Researcher: This site on the ferric uptake regulation protein sets greasy helical surfaces beside loops rich in acidic side chains, so a nanobody faces both nonpolar and charged chemistry.

The target sequence is: MHHAPEILKKEGHKLTPQRLLVWRVLEEGKHYTANQIHEKIIKKLPGVDLVTVYRTLELLSKHNFVQESTFDSGPAHYEITDQIGHTHVVCRQCKRIEHFEEEKLLTMIKEVCKKKNFDTENIEINISATCKSCLSKAN

The starting nanobody is: QVQLQESGGGLVEAGGSLRLSCLGSGLIYSFILMGWFRQAPGKEREFVASISRRGTRTNYADSVKGRFTISRDNAKNTVYLQMSSLKPEDTAVYYCAGFYSIFDYVWGQGTQVTVSS

Modelled complex:
């Protein structure tokens, strides 16, 4: 049994088996859509509906344990916040997603925002491209 | 397990500024999220601010938004809370927290901030 940290208790939330399973799927270190998370969870708890998955993701995102990324043409993806290697490149053709980390890029973005008198609350970098494999097939 | 130690608390006049520091005994980069919480006498501990591992996400309680800034310096293994335009209602013990997950976390011992009118 797990107790909720102070940050979650404020809203009366508990770590239900459903919420723990959502978190455990995300601990795999990959990003998933809500449907993909749901598909993995119902293998262990068949009665969990998709609405419960969305409500859990919303709670975790509100408190910055989870982050939501929307790519050009698909449903939102969810992952644990600020994982190493977190800049996304998505192929528009095959939808393959690659990650990399660029600390210098993040520093530069924060500096630009500060120079413009903005405090950054959320930085998300998503790159839409066509992978070499898909480019070869088109030719 | 990383241990957290706060510093920078003290007595300050209303309208003043104060900077809190939270130093880790080991790499604070191991936490997915770090934050500041506070507890005034007779009240429940409340969320103040949070910052993600790489600093790409920050969050603030409505009561401090625009006045407080959370930041981190990974080279110094430290998280900061810059407090400005302080009010008497900001008087509390301020706690640093590090979250390995939604259920695995550590607290610092706290530092007193007192804002006089």
């Amino acid at each position: 049994m797990h107790h909720a940290p102070e940050i979650l208790k404020k809203e009366g939330h508990k770590l239900t088996p459903q919420r723990l399973l959502v978190w455990r799927v995300l601990e795999e270190g990959k990003h998933y859509t809500a449907n993909q998370i749901h598909e993995k969870i119902i293998k262990k708890l068949p009665g969990v509906d998709l609405v419960t998955v969305y409500r859990t993701l919303e709670l975790l995102s509100k408190h910055n344990f989870v982050q939501e990324s929307t790519f050009d043409s698909g449903p939102a993806h969810y992952e644990i916040t600020d994982q190493i290697g977190h800049t996304h490149v998505v192929c528009r053709q095959c939808k393959r997603i690659e990650h990399f980390e660029e600390e210098k890029l993040l520093t530069m973005i924060k500096e630009v925002c500060k120079k413009k008198n903005f405090d950054t609350e959320n930085i998300e970098i998503n790159i839409s491209a066509t992978c070499k494999s898909c480019l070869s097939k088109a030719n | 397990q990383v241990q957290l130690q706060e510093s920078g608390g003290g007595l300050v006049e209303a309208g003043g500024s104060l900077r809190l520091s939270c130093l880790g005994s080991g790499l604070i980069y191991s936490f997915i999220l770090m934050g500041w919480f506070r507890q005034a006498p007779g009240k429940e501990r409340e969320f103040v601010a949070s910052i993600s591992r790489r600093g790409t996400r920050t969050n603030y309680a409505d009561s401090v938004k625009g006045r407080f800034t959370i930041s981190r310096d990974n080279a110094k293994n430290t998280v900061y809370l810059q407090m400005s335009s302080l009010k008497p209602e900001d008087t509390a013990v301020y706690y640093c927290a590090g979250f390995y997950s939604i259920f695995d976390y550590v607290w610092g011992q706290g530092t007193q901030v007192t804002v006089s009118s």

How do they meet?

Modeller: The structures and binding changes here are computed predictions, not observations. Numbering is sequential along each chain, without an antibody scheme. Binder CDR1 and CDR3 cover target W23 and F65, while CDR2 hydrogen-bonds to target D82 and pairs with the backbone of target E121 and I123.

Researcher: What is expected of I102L with F103L, relative to the start?

Modeller: Likely comparable binding, so neither swap is kept. In CDR3, binder L102 adds target L60, and binder L103 trades target L20 for L15. Binder F99 and S101 lose target P5 and W23 respectively, which may cancel any gain.

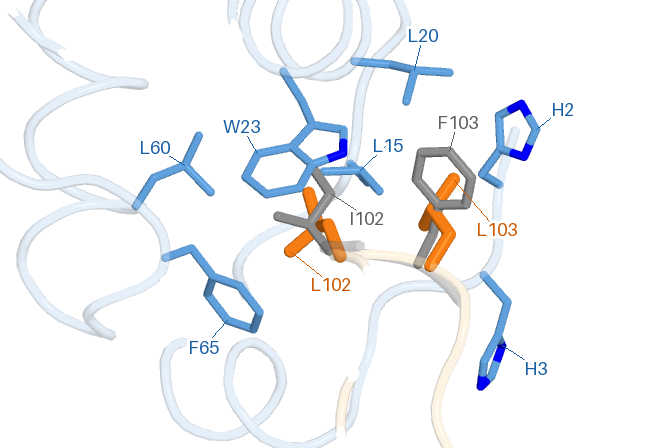
I102L and F103L near target L15, W23 and L60, with old side chains gray, new ones orange and target residues blue. Here and below, any dashes link polar atoms that lie close in one sampled model; the text goes by what most predictions agree on, which may be fewer bonds.

Researcher: Would S52N with F103L make a stronger or weaker binder?

Modeller: Weaker, by prediction. Binder N52 keeps serine's hydrogen bond to target D82, and binder L103 adds target L15. However, binder I32 leaves target F65, and binder R54 leaves target L106 and K110. The larger asparagine may shift CDR2, though it is not tested alone.

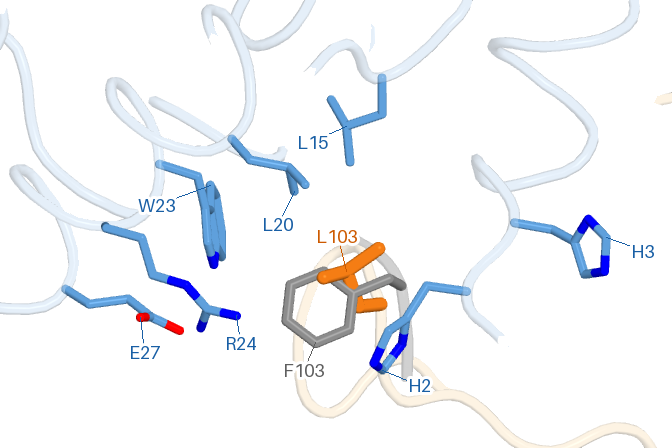
F103L beside target H2, L15 and L20.

Researcher: Does F103V weaken or strengthen the grip?

Modeller: It strengthens the predicted grip, and this candidate becomes the best design so far. Valine stays against target H2 and exchanges target L20 for L15. A compact side chain may fit more easily than a ring, but the contacts alone hardly explain the gain.

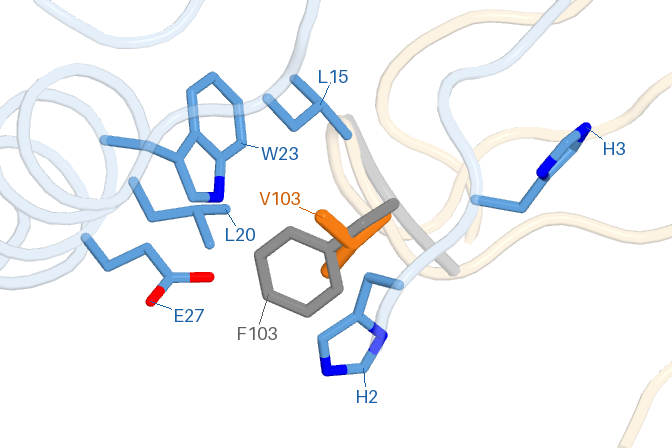
F103V among target H2, L15, L20 and W23.

Researcher: How does Y105F rate as a modification?

Modeller: Very harmful to binding, the model predicts. Binder Y105 in CDR3 rests against target P5, and without its hydroxyl the nanobody has no reliable placement. The tyrosine shows no hydrogen bond to the target, so the size of the loss is unexplained.

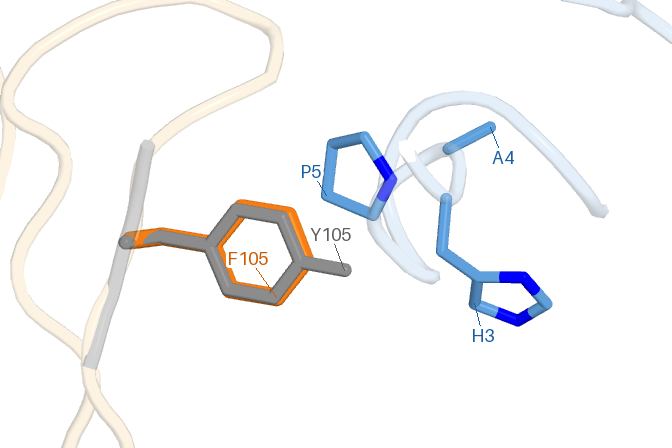
Y105F laid onto the earlier design's pose, near target H3, A4 and P5.

Researcher: Are Y29W, R54G and Y105N together positive, negative or null for affinity?

Modeller: Negative, as computed. Binder position 29 in CDR1 moves from target I84 to E101, glycine gives up arginine's packing against target D82 and L106, and binder N105 only grazes target P5. Binder G55 and T56 also lose backbone hydrogen bonds to target D82, suggesting a looser CDR2.

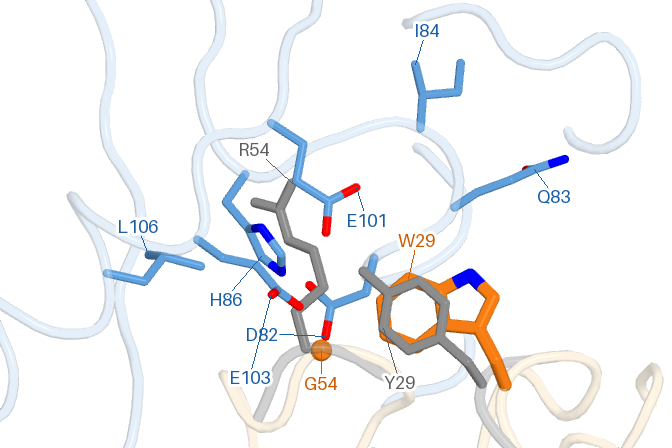
R54G and Y29W near target D82, I84, E101 and L106.

Researcher: What is the net effect of Y29K with T58K?

Modeller: A predicted net gain in binding, and both swaps carry forward. Binder K29 largely lets go of target I84. Binder K58 in CDR2 retains the backbone pairing with target E121, packs against it and adds a salt bridge to target D119. Binder Y60 now engages both acids too. Positive charge plausibly suits this acidic loop, although neither swap is isolated.

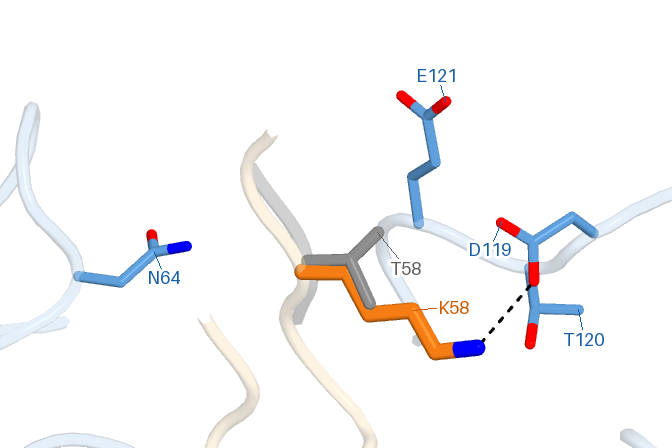
T58K beside target D119, T120 and E121.

Researcher: How should S101A with V103G compare with the best design so far?

Modeller: Binding is expected to be badly impaired. Binder A101 only brushes target W23, where serine was packed, and glycine removes valine's light contacts with target L15, L20 and R24. Binder F37 and W107 also lose target E6, and binder Y105 loses target P5. Trimming CDR3 may unsettle that whole face.

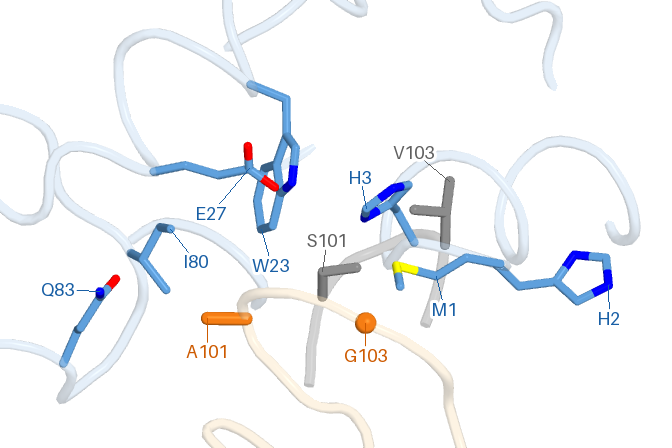
S101A and V103G near target H2, H3, W23 and E27.

Researcher: Is a candidate with S50R and S101D stronger or weaker?

Modeller: Much weaker in the model. Binder position 50, previously just skimming target I7, now hydrogen-bonds to the backbone of target H63. Binder D101 still meets target W23 but sits near target E27, where like charges probably repel. Packing on target E6, I7 and N64 also thins, so either swap could contribute.

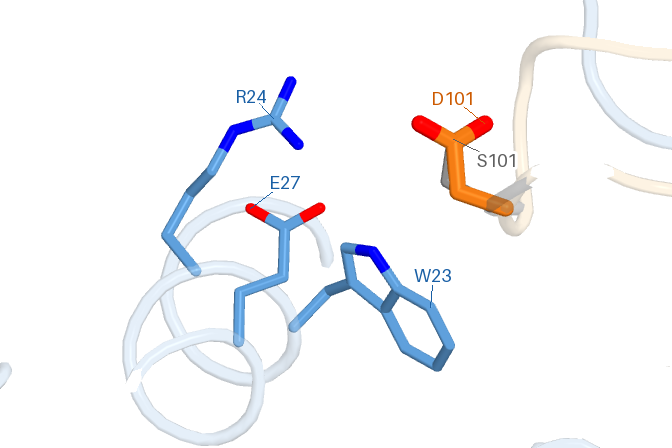
S101D beside target W23, R24 and E27.

Researcher: What do L33I, S52L and R57N do to the grip?

Modeller: They weaken it sharply in the prediction, leaving no dependable pose. Binder L33 normally lies against target N64 and F65. Leucine cannot reproduce the side-chain hydrogen bond from binder S52 to target D82, and asparagine cannot replace the salt bridge from binder R57 to target E124. Any of these changes might be responsible.

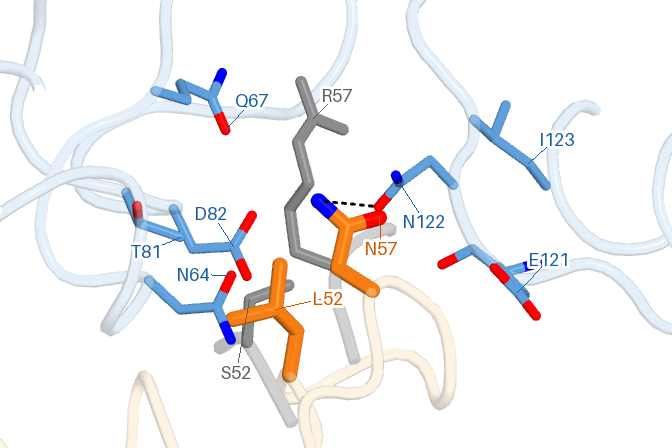
R57N and S52L near target N64, T81, D82 and N122.

Researcher: How would you rate G55P?

Modeller: Neutral for predicted binding, so glycine stays. The binder backbone here trades a hydrogen bond with target D82 for one with target K110, which the proline ring also touches. Binder R53 picks up a backbone bond to target D82, perhaps compensating.

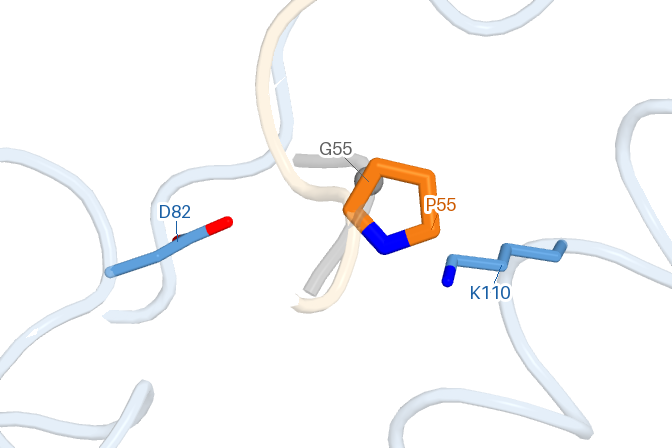
G55P with target D82 and K110.

Researcher: Is L33P with R54G positive, negative or null for affinity?

Modeller: Strongly negative, as modelled, with no trustworthy bound arrangement. Proline may distort the backbone where binder L33 meets target N64 and F65, while glycine removes the salt bridges from binder R54 to target D82 and E101. Their effects cannot be separated.

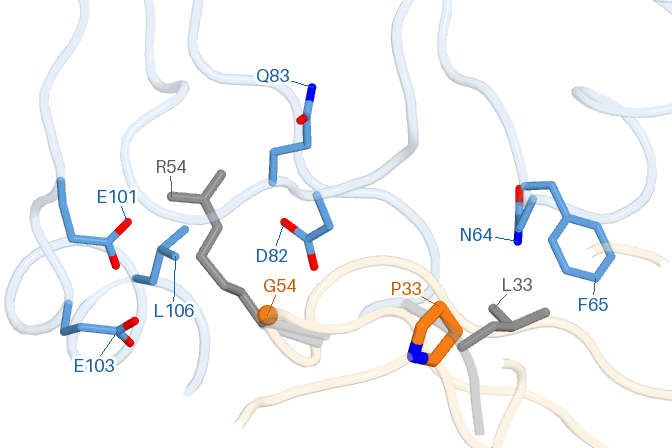
R54G and L33P laid onto the earlier design's pose, near target N64, F65, D82 and E101.

Researcher: What is the net result of I28T, K58T and V103F?

Modeller: A large predicted loss in binding. Binder position 28 has no steady target contact either way. Binder T58 forfeits the salt bridge to target D119, and binder Y60 disengages. Binder F103 packs against target L15, L20 and W23, but binder I102 loses that tryptophan. The result fits the undoing of swaps from earlier gains.

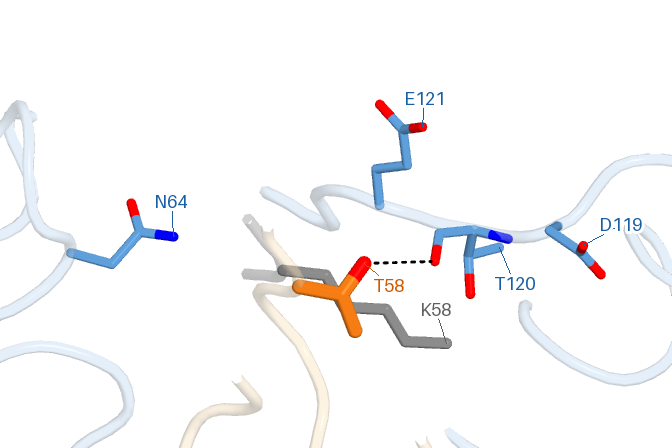
K58T beside target D119, T120 and E121.

Researcher: What is the expected outcome of S52K with Y105W?

Modeller: Severely impaired binding is predicted, and the placement is too uncertain to read new contacts. Lysine complements target D82 in charge but may be too long for the space binder S52 occupies. Tryptophan enlarges the ring that rested on target P5, at a position already seen to be sensitive.

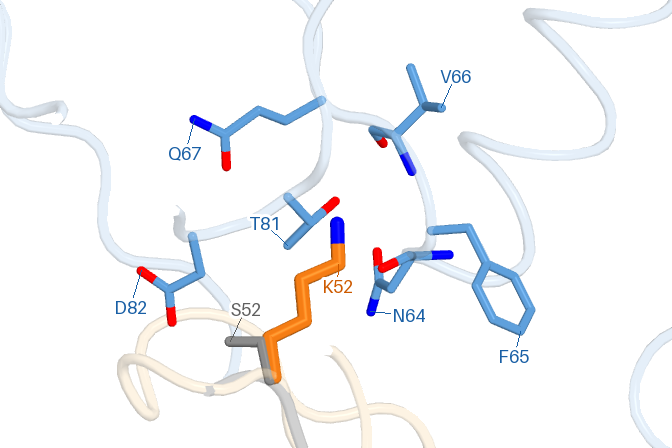
S52K laid onto the earlier design's pose, near target N64, T81 and D82.

Researcher: Would F99D, V103L and Y105E give a stronger or weaker binder?

Modeller: Far weaker, by prediction, with no convincing pose. Binder F99 covers target P5, I7 and F65, and binder Y105 shares that proline. Burying acids against this nonpolar patch is probably costly. The swap at lightly engaged binder V103 is chemically milder, but its share is unknown.

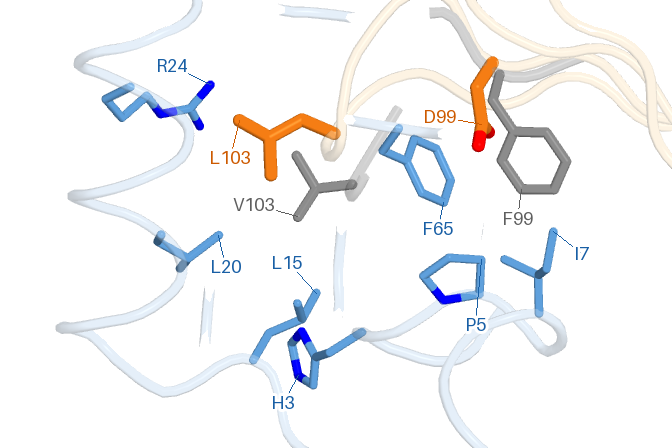
F99D and V103L laid onto the earlier design's pose, near target P5, I7, L15 and F65.

Researcher: Do R54L, Y100K and I102L weaken or strengthen the grip?

Modeller: They strengthen the modelled grip and are kept. Binder L54 loses arginine's salt bridges but keeps a backbone bond to target D82 and lies against target G85, H86, E101 and E103. Binder K29 now pairs with target E101, and binder R53 engages target D82, possibly compensating. Binder L102 leaves target L20 and adds target P5, L15 and L60. Binder position 100 has no steady contact before or after. I102L also appeared in a neutral candidate, and no single swap earns the credit.

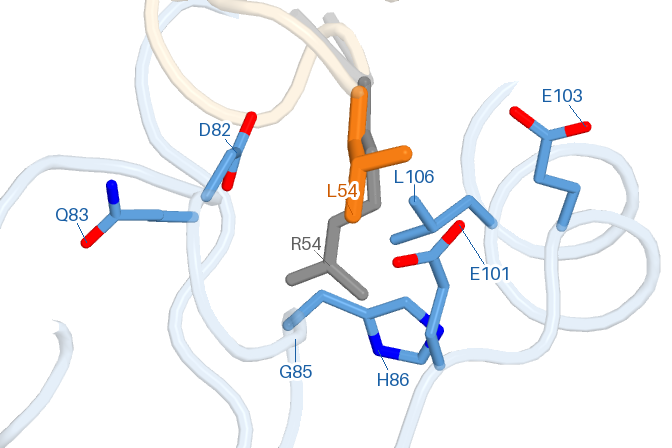
R54L among target D82, G85, H86, E101 and E103.

Researcher: Which design is best overall?

Modeller: The one carrying Y29K, R54L, T58K, Y100K, I102L and F103V. It is predicted to bind far better than the start, with a confidently modelled interface.

Its sequence is: QVQLQESGGGLVEAGGSLRLSCLGSGLIKSFILMGWFRQAPGKEREFVASISRLGTRKNYADSVKGRFTISRDNAKNTVYLQMSSLKPEDTAVYYCAGFKSLVDYVWGQGTQVTVSS

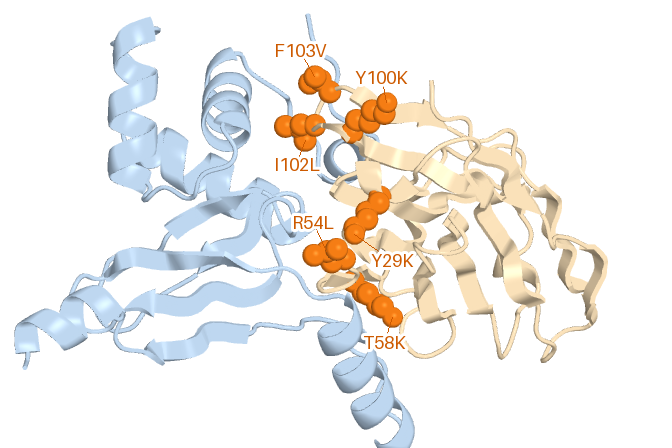
The whole final complex, with the target pale blue, the binder pale orange and side chains that differ from the start as orange spheres.

Researcher: What does this target want from a binder?

Modeller: The predictions favor nonpolar side chains at binder I32, L33, F99 and L102, covering the patch around target P5, I7, W23 and F65. Single swaps give the clearest evidence: valine is preferred to phenylalanine at binder 103, and tyrosine strongly preferred to phenylalanine at binder 105.

On the acidic side, they favor small hydrogen-bonding residues, binder S52 and T56, around target D82, and positive charges at binder K29, R53, R57 and K58 facing target E101, E103, E124 and D119. Binder 54 can be leucine, and binder 55 tolerates proline.

They argue against acids at binder 99, 101 and 105, larger residues at 50 and 52, glycine at 54 or 103, and proline at 33, though each of those warnings rests on combined swaps.